User: What chemical problem does this site on poly-beta-1,6-N-acetyl-D-glucosamine N-deacetylase, from Pseudomonadota, pose for a nanobody?

Target: MNTWIFSLCCALLMLACPPARAEMPAMEPNVVVLVYHRFASTVDSTMTVRMQTFEAHLQAIEAAGYRIVPLADILRWHQGEQDALPGKAVAITVDDGHRSVYETLWPALRGRHVPVTLFVYPSAISNAAYAMTWPQLRALARTGQFDVQAHTYWHPNFRVERMHRSTDDFVKFARDQLRRAKVRIETEIGVRVHLLAWPFGIHDPELERIAREEGYTAAFTLDAQPLRASQPAMALPRYLITDGCGARCMTNILNAAEGNHE

Starting nanobody: QVQLQESGGGSVQPGGSLTLSCAASGYFEYFEEFGWFRQAPGKENEGVAAINLNLGITTYADSVKGRFTISRDNAKDTVYLRMNSLKPEDTAIYYCASEYSGGEHSGEFDYWGQGTQVTVSS

Expert: The site is mostly loops, mixing aromatic and aliphatic side chains with hydroxyls and charges, so a binder must cover greasy surface while finding partners for the polar groups it buries. At the start, the nanobody's CDR1 and CDR2 lie against the target's Ser45, Thr46 and Phe200, while its acidic residues pair with the target's Arg38 and Arg50. Numbering runs sequentially along each chain, without an antibody scheme. All structures and binding outcomes here are computed, and none is measured.

User: What does E32Q/E99W do?

Expert: It scores below the starting design. In CDR1, Gln32 rests on the target's Phe200 as Glu32 did. In CDR3, Trp99 gives up the glutamate's salt bridge to the target's Arg38 and finds no stable partner. The nanobody also shifts, and its Leu55 leaves Phe200. The lost charge pair is a plausible cause, though the changes are not separated.

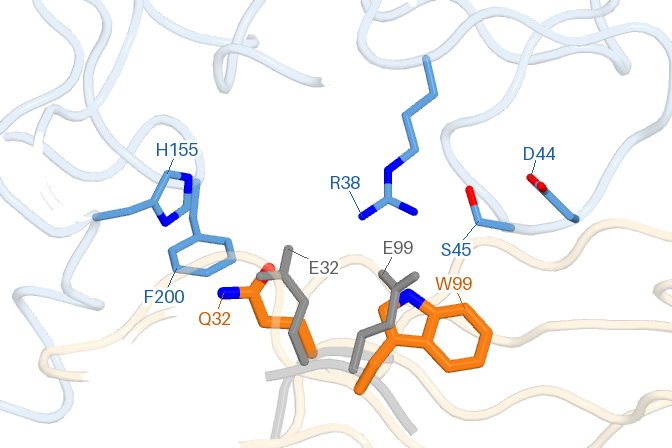
E32Q/E99W near the target's Arg38 and Phe200, with old side chains gray, new ones orange and target residues blue. Throughout, dashed lines are the polar contacts of just the one model drawn; a bond that most other predictions lack is treated as absent in the text.

User: And E33R/E99Q?

Expert: The predicted loss is large, and no reliable binding pose emerges. Glu33 in CDR1 normally hydrogen-bonds to the side chain and backbone of the target's Thr46. Arginine cannot accept hydrogen bonds as a carboxylate does, and Gln99 cannot form a salt bridge with Arg38, so either could contribute.

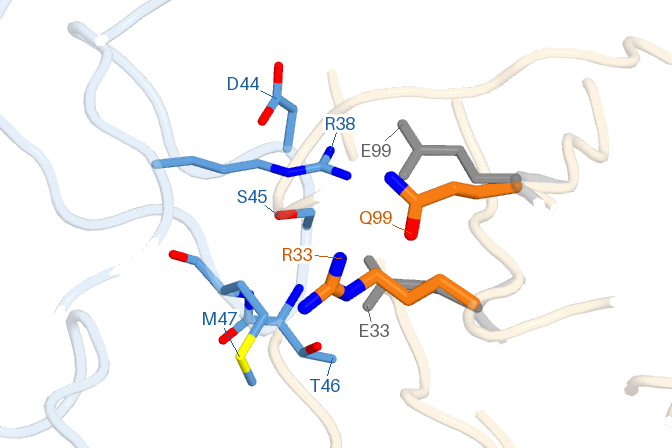
E33R/E99Q overlaid on the earlier pose, near the target's Arg38, Ser45 and Thr46.

User: How does N54D/Y100R fare?

Expert: It is predicted to weaken binding. Asp54 in CDR2 stays against the target's Phe200 but lacks the asparagine's hydrogen bond to the target's Asn157, and the nanobody's Leu55 loses Phe200. A charge beside that ring may be unwelcome. Position 100 in CDR3 has no lasting contact with either side chain.

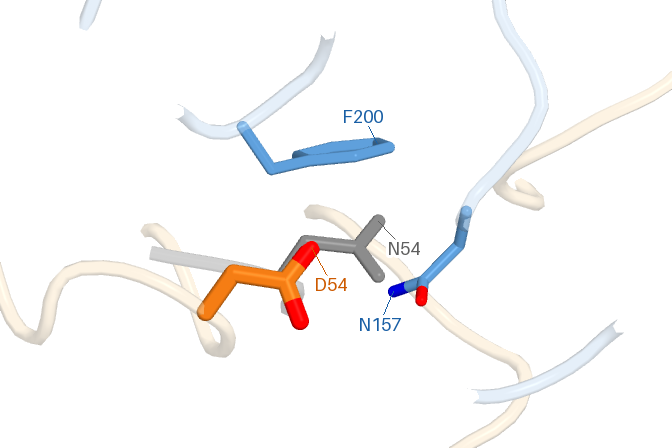
N54D beside the target's Asn157 and Phe200.

User: What about E29N/Y100F?

Expert: This candidate scores below the start. Neither position, in CDR1 and CDR3 respectively, holds the target before or after. The nanobody even gains contacts, from Gly103 to the target's Trp154 backbone and from Ser106 to its Tyr130, so contacts do not explain the result.

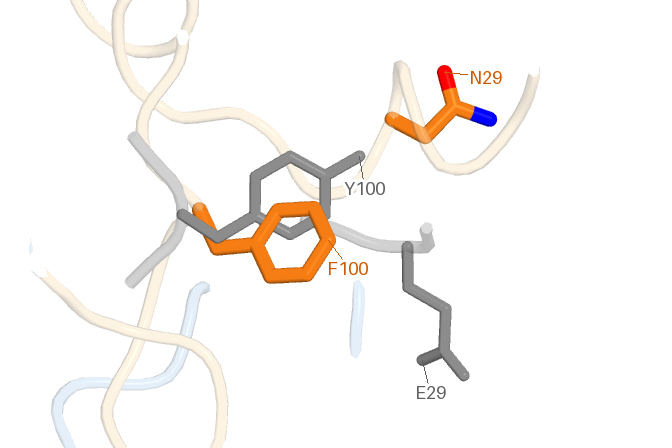
E29N/Y100F with the old binder overlaid on the new pose and no target residue close enough to draw.

User: What happens with Y30V/G102I?

Expert: It is expected to reduce affinity sharply, and the model cannot place the nanobody with confidence. Originally, Tyr30 in CDR1 only grazes the target's Glu161, and Gly102 in CDR3 its Trp154. Such light contacts explain little, although branched side chains might disturb either loop's shape.

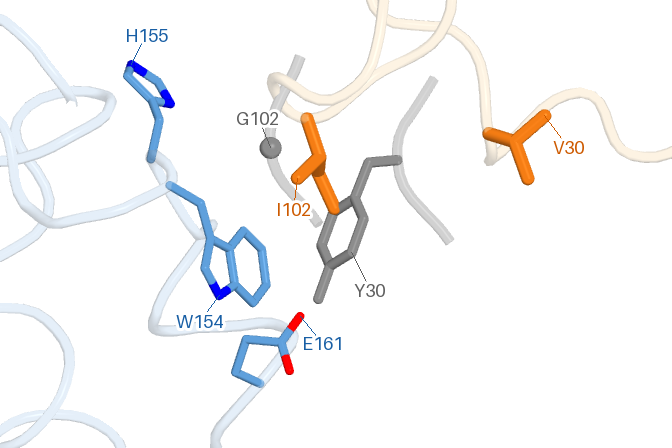
Y30V/G102I near the target's Trp154, His155 and Glu161.

User: And Y100H alone?

Expert: It is predicted to be harmless, with no gain either. Histidine, like tyrosine, has no persistent target contact, though the nanobody's Gly103 gains a backbone hydrogen bond to the target's Trp154. The starting sequence remains the best design so far.

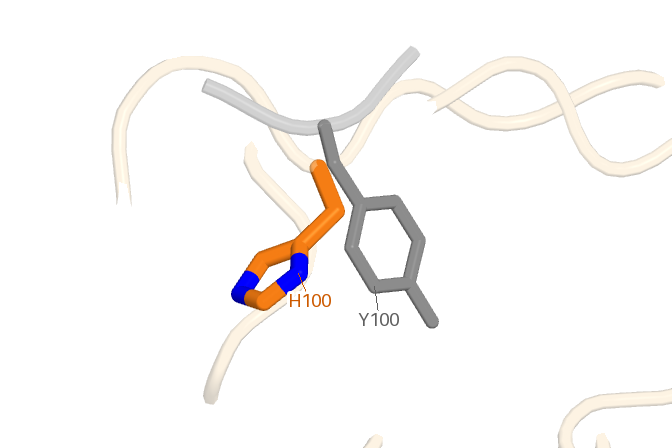
Y100H, with no target residue near enough to show.

User: What does E32V/E108G do?

Expert: It brings a predicted gain and becomes the best design so far. Val32 keeps the contact with the target's Phe200, where a nonpolar side chain plausibly suits the ring better than a carboxylate. Gly108 in CDR3 gives up the glutamate's hydrogen bond to the target's Tyr130 and merely brushes it. Elsewhere, the nanobody's Glu29 gains contact with the target's Val160, while Asn54 loses its bond to Asn157 and Leu55 leaves Phe200. This candidate alone cannot apportion the credit.

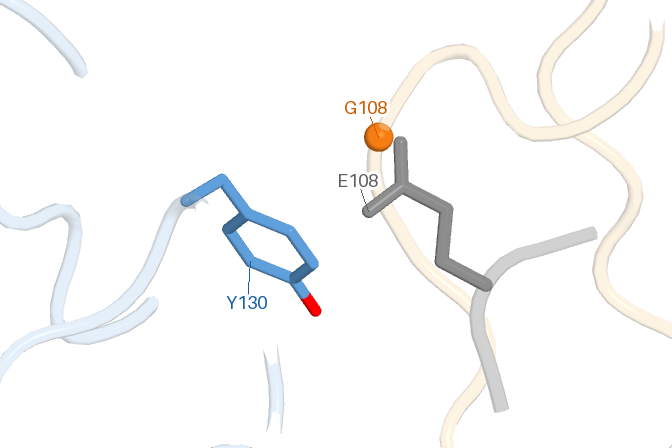
E108G near the target's Tyr130, with the old binder overlaid on the new pose.

User: What if V32F follows?

Expert: That is predicted to be harmful, so valine stays. Phe32 still lies against the target's Phe200, but the nanobody's Ser106 loses its backbone hydrogen bond to the target's Tyr130. The ring may be too bulky to let the neighboring loop settle.

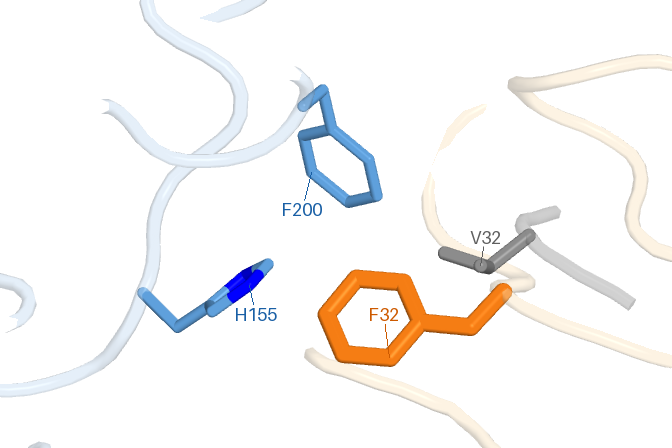
V32F beside the target's His155 and Phe200.

User: How about A50H/E104I?

Expert: It scores far below the best design so far. In CDR2, Ala50 touches the target's Ser45; His50 keeps that contact and adds a hydrogen bond to the target's Asp44 backbone. In CDR3, however, Ile104 loses both the glutamate's salt bridge to the target's Arg180 and its packing against Trp154. That loss may outweigh the new bond, though histidine could also crowd its site.

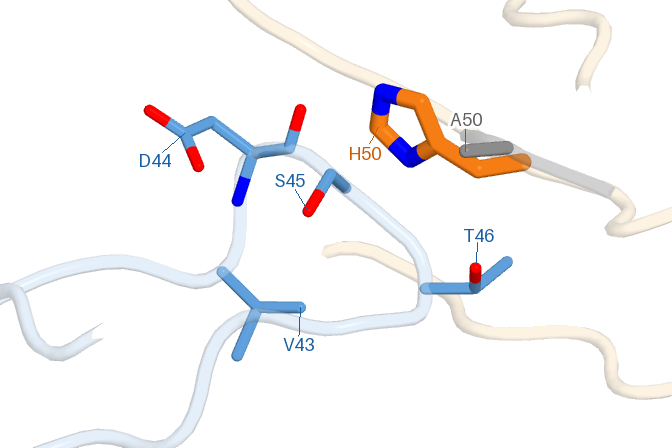
A50H beside the target's Asp44 and Ser45.

User: And Y30E/L55M?

Expert: The pair is predicted to weaken binding greatly. Tyr30 by now hydrogen-bonds to the target's Glu161 and rests on its Val160. Glu30 keeps only the latter contact and probably repels Glu161. In CDR2, Met55 settles against the target's Leu240, which leucine only skimmed. Three other contacts disappear: the nanobody's Glu29 with Val160, Ala50 with Ser45, and Glu104 with Arg180.

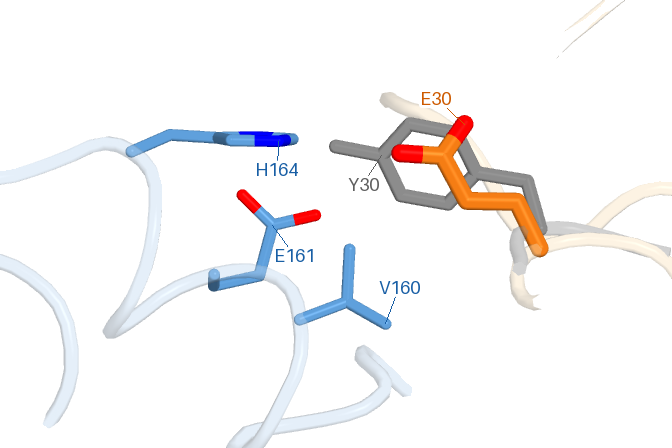
Y30E near the target's Val160, Glu161 and His164.

User: What does F109Y do?

Expert: It scores about level and is not kept. Phe109 in CDR3 lies against the target's Ser45, whereas tyrosine only brushes Ser45 and Asp44. The added hydroxyl finds no hydrogen-bond partner on the target.

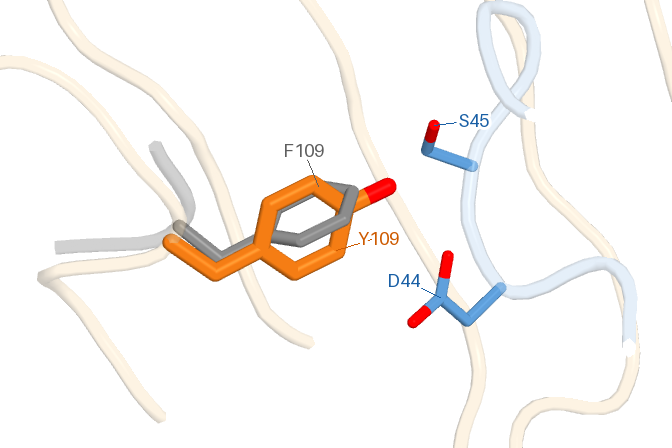
F109Y beside the target's Asp44 and Ser45.

User: And S101N?

Expert: It is expected to enhance affinity and is carried forward. Ser101 in CDR3 scarcely reaches the target's Trp154, while Asn101 hydrogen-bonds to the backbone of the target's His155. The longer amide side chain probably spans a gap that the serine hydroxyl cannot.

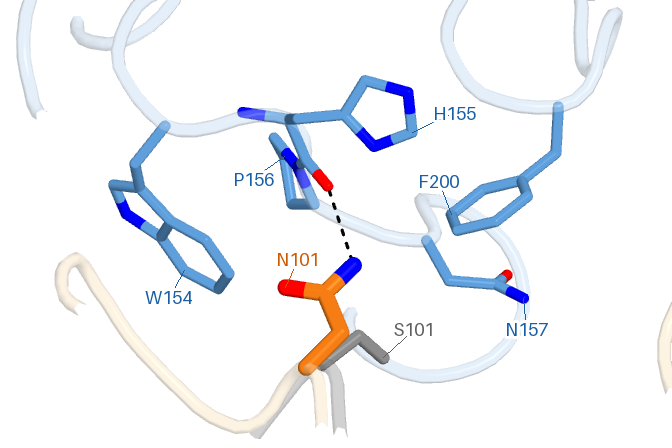
S101N near the target's Trp154 and His155.

User: What about L55F/D110Q?

Expert: This candidate scores above the best design so far and replaces it. Leu55 contacts the target's Met47, whereas Phe55 nestles against its Phe200, Leu222 and Leu240, a hydrophobic patch suited to a broad ring. Position 110 in CDR3 makes no stable contact either way, so Phe55 is the likelier contributor, though it is not isolated. The nanobody's Tyr27 also gains a hydrogen bond to the target's His164, and Tyr30 packs against Glu161, while Gly107 loses a backbone bond to Arg38.

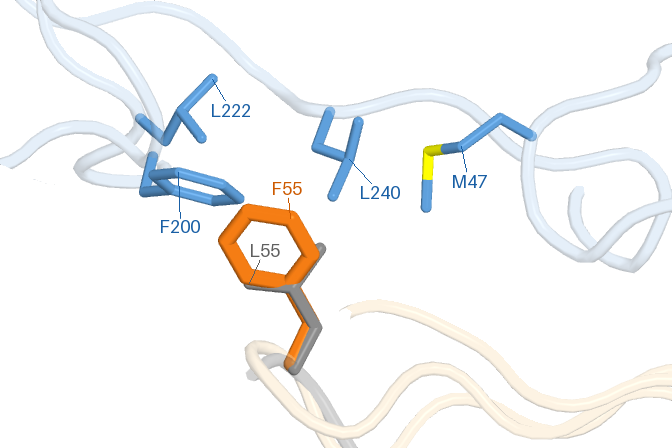
L55F among the target's Met47, Phe200, Leu222 and Leu240.

User: How does A50T/F109S fare?

Expert: It brings a large predicted loss. Thr50 leaves the target's Ser45 and only grazes its Thr46 and Thr242, and Ser109 loses the phenylalanine's light touch on Asp44 and Ser45. The pose moves, breaking the nanobody's Tyr27 contacts with His164 and Tyr30 packing with Glu161. Extra bulk at 50 or a cavity at 109 could unsettle the binding face.

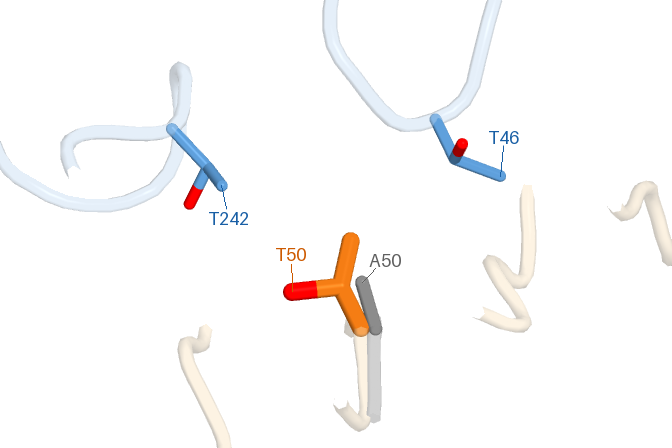
A50T near the target's Thr46 and Thr242, with the old binder overlaid on the new pose.

User: And N54Y/G102S?

Expert: Predicted binding is essentially unchanged, and neither change is kept. Tyr54 retains the asparagine's contact with the target's Phe200, adds Ile202 and hydrogen-bonds to Arg159. Ser102 skims the target's Trp154 as glycine did. Meanwhile, the nanobody's Tyr30 loses Glu161 and Phe55 loses Phe200, so gains and losses may cancel.

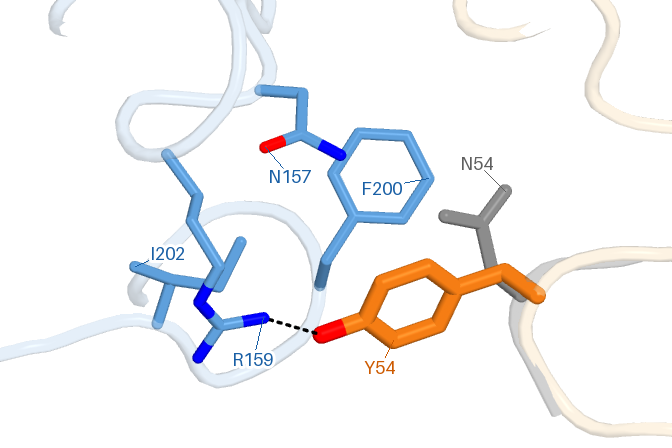
N54Y near the target's Arg159, Phe200 and Ile202.

User: What does Y30F/V32G do?

Expert: It is predicted to be very harmful. Phe30 stays on the target's Val160 but, lacking a hydroxyl, loses the bond to Glu161. Gly32 has no side chain to cover the target's Phe200. The nanobody's Tyr27 and Glu29 also release His164 and Val160. Much of CDR1's grip is gone, and a new backbone bond from Gly103 to the target's Trp154 apparently cannot compensate.

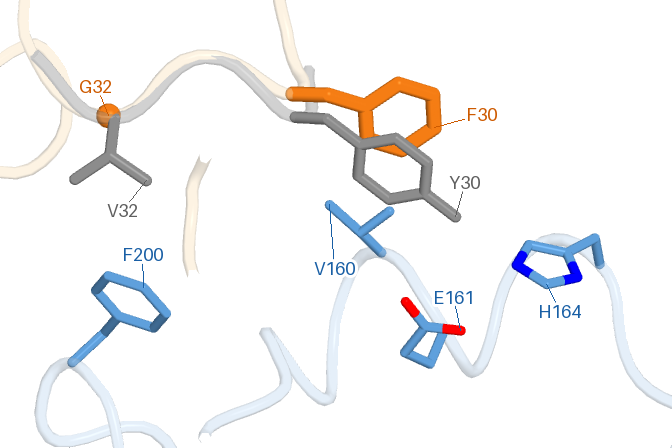
Y30F/V32G near the target's Val160, Glu161, His164 and Phe200.

User: And the reversal G108E?

Expert: It scores about the same, so glycine stays. Glu108 rests on the target's Tyr130, where glycine only brushes Tyr130 and Arg38. This suggests that Val32 supplied the earlier E32V/E108G gain, although the surrounding sequence has since changed.

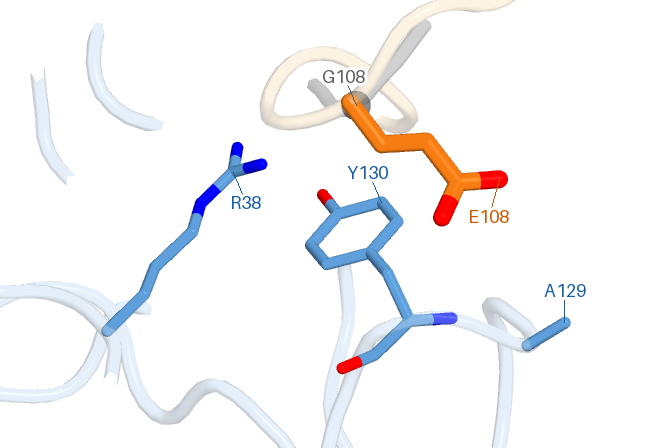
G108E near the target's Arg38 and Tyr130.

User: Which design is best overall?

Expert: The one carrying E32V/L55F/S101N/E108G/D110Q, which scores far above the start and has a confidently modelled interface.

Final nanobody: QVQLQESGGGSVQPGGSLTLSCAASGYFEYFVEFGWFRQAPGKENEGVAAINLNFGITTYADSVKGRFTISRDNAKDTVYLRMNSLKPEDTAIYYCASEYNGGEHSGGFQYWGQGTQVTVSS

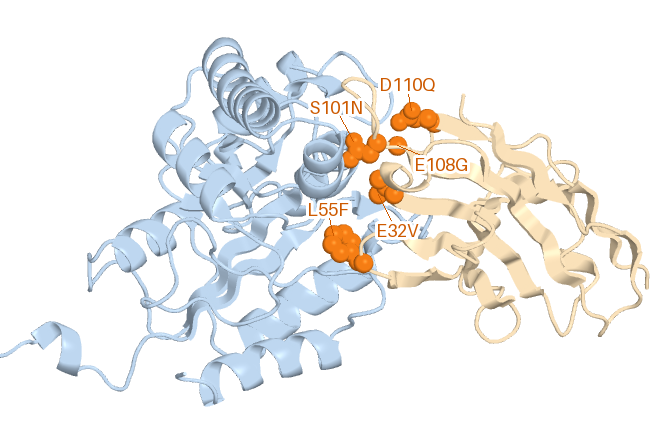
The whole final complex, with the target pale blue, the binder pale orange and side chains that differ from the start as orange spheres.

User: What does this target want from a binder?

Expert: The predictions favor nonpolar cover of the right size around the target's Phe200: a compact valine at nanobody position 32, and a phenylalanine at 55 that also reaches Leu222 and Leu240. Around this patch, they favor matched polar partners. The nanobody's Tyr27 and Tyr30 bond to the target's His164 and Glu161, Glu33 and Asn52 to Thr46, and Asn101 to the His155 backbone. Its acidic Glu104 and Asp62 pair with the target's Arg180 and Arg50. Position 50 appears to suit a small alanine against the target's Ser45, while 108 is tolerant.

The predictions disfavor phenylalanine at 32. They also disfavor candidates that remove the side chain at 32, replace Tyr30, enlarge Ala50, shrink Phe109 or drop the acids at 33, 99 or 104, although those warnings come from paired changes, and Glu99's salt bridge is absent from the final interface. Above all, avoid adding contacts at the expense of existing ones, since a new hydrogen bond often brings no predicted gain when others are lost.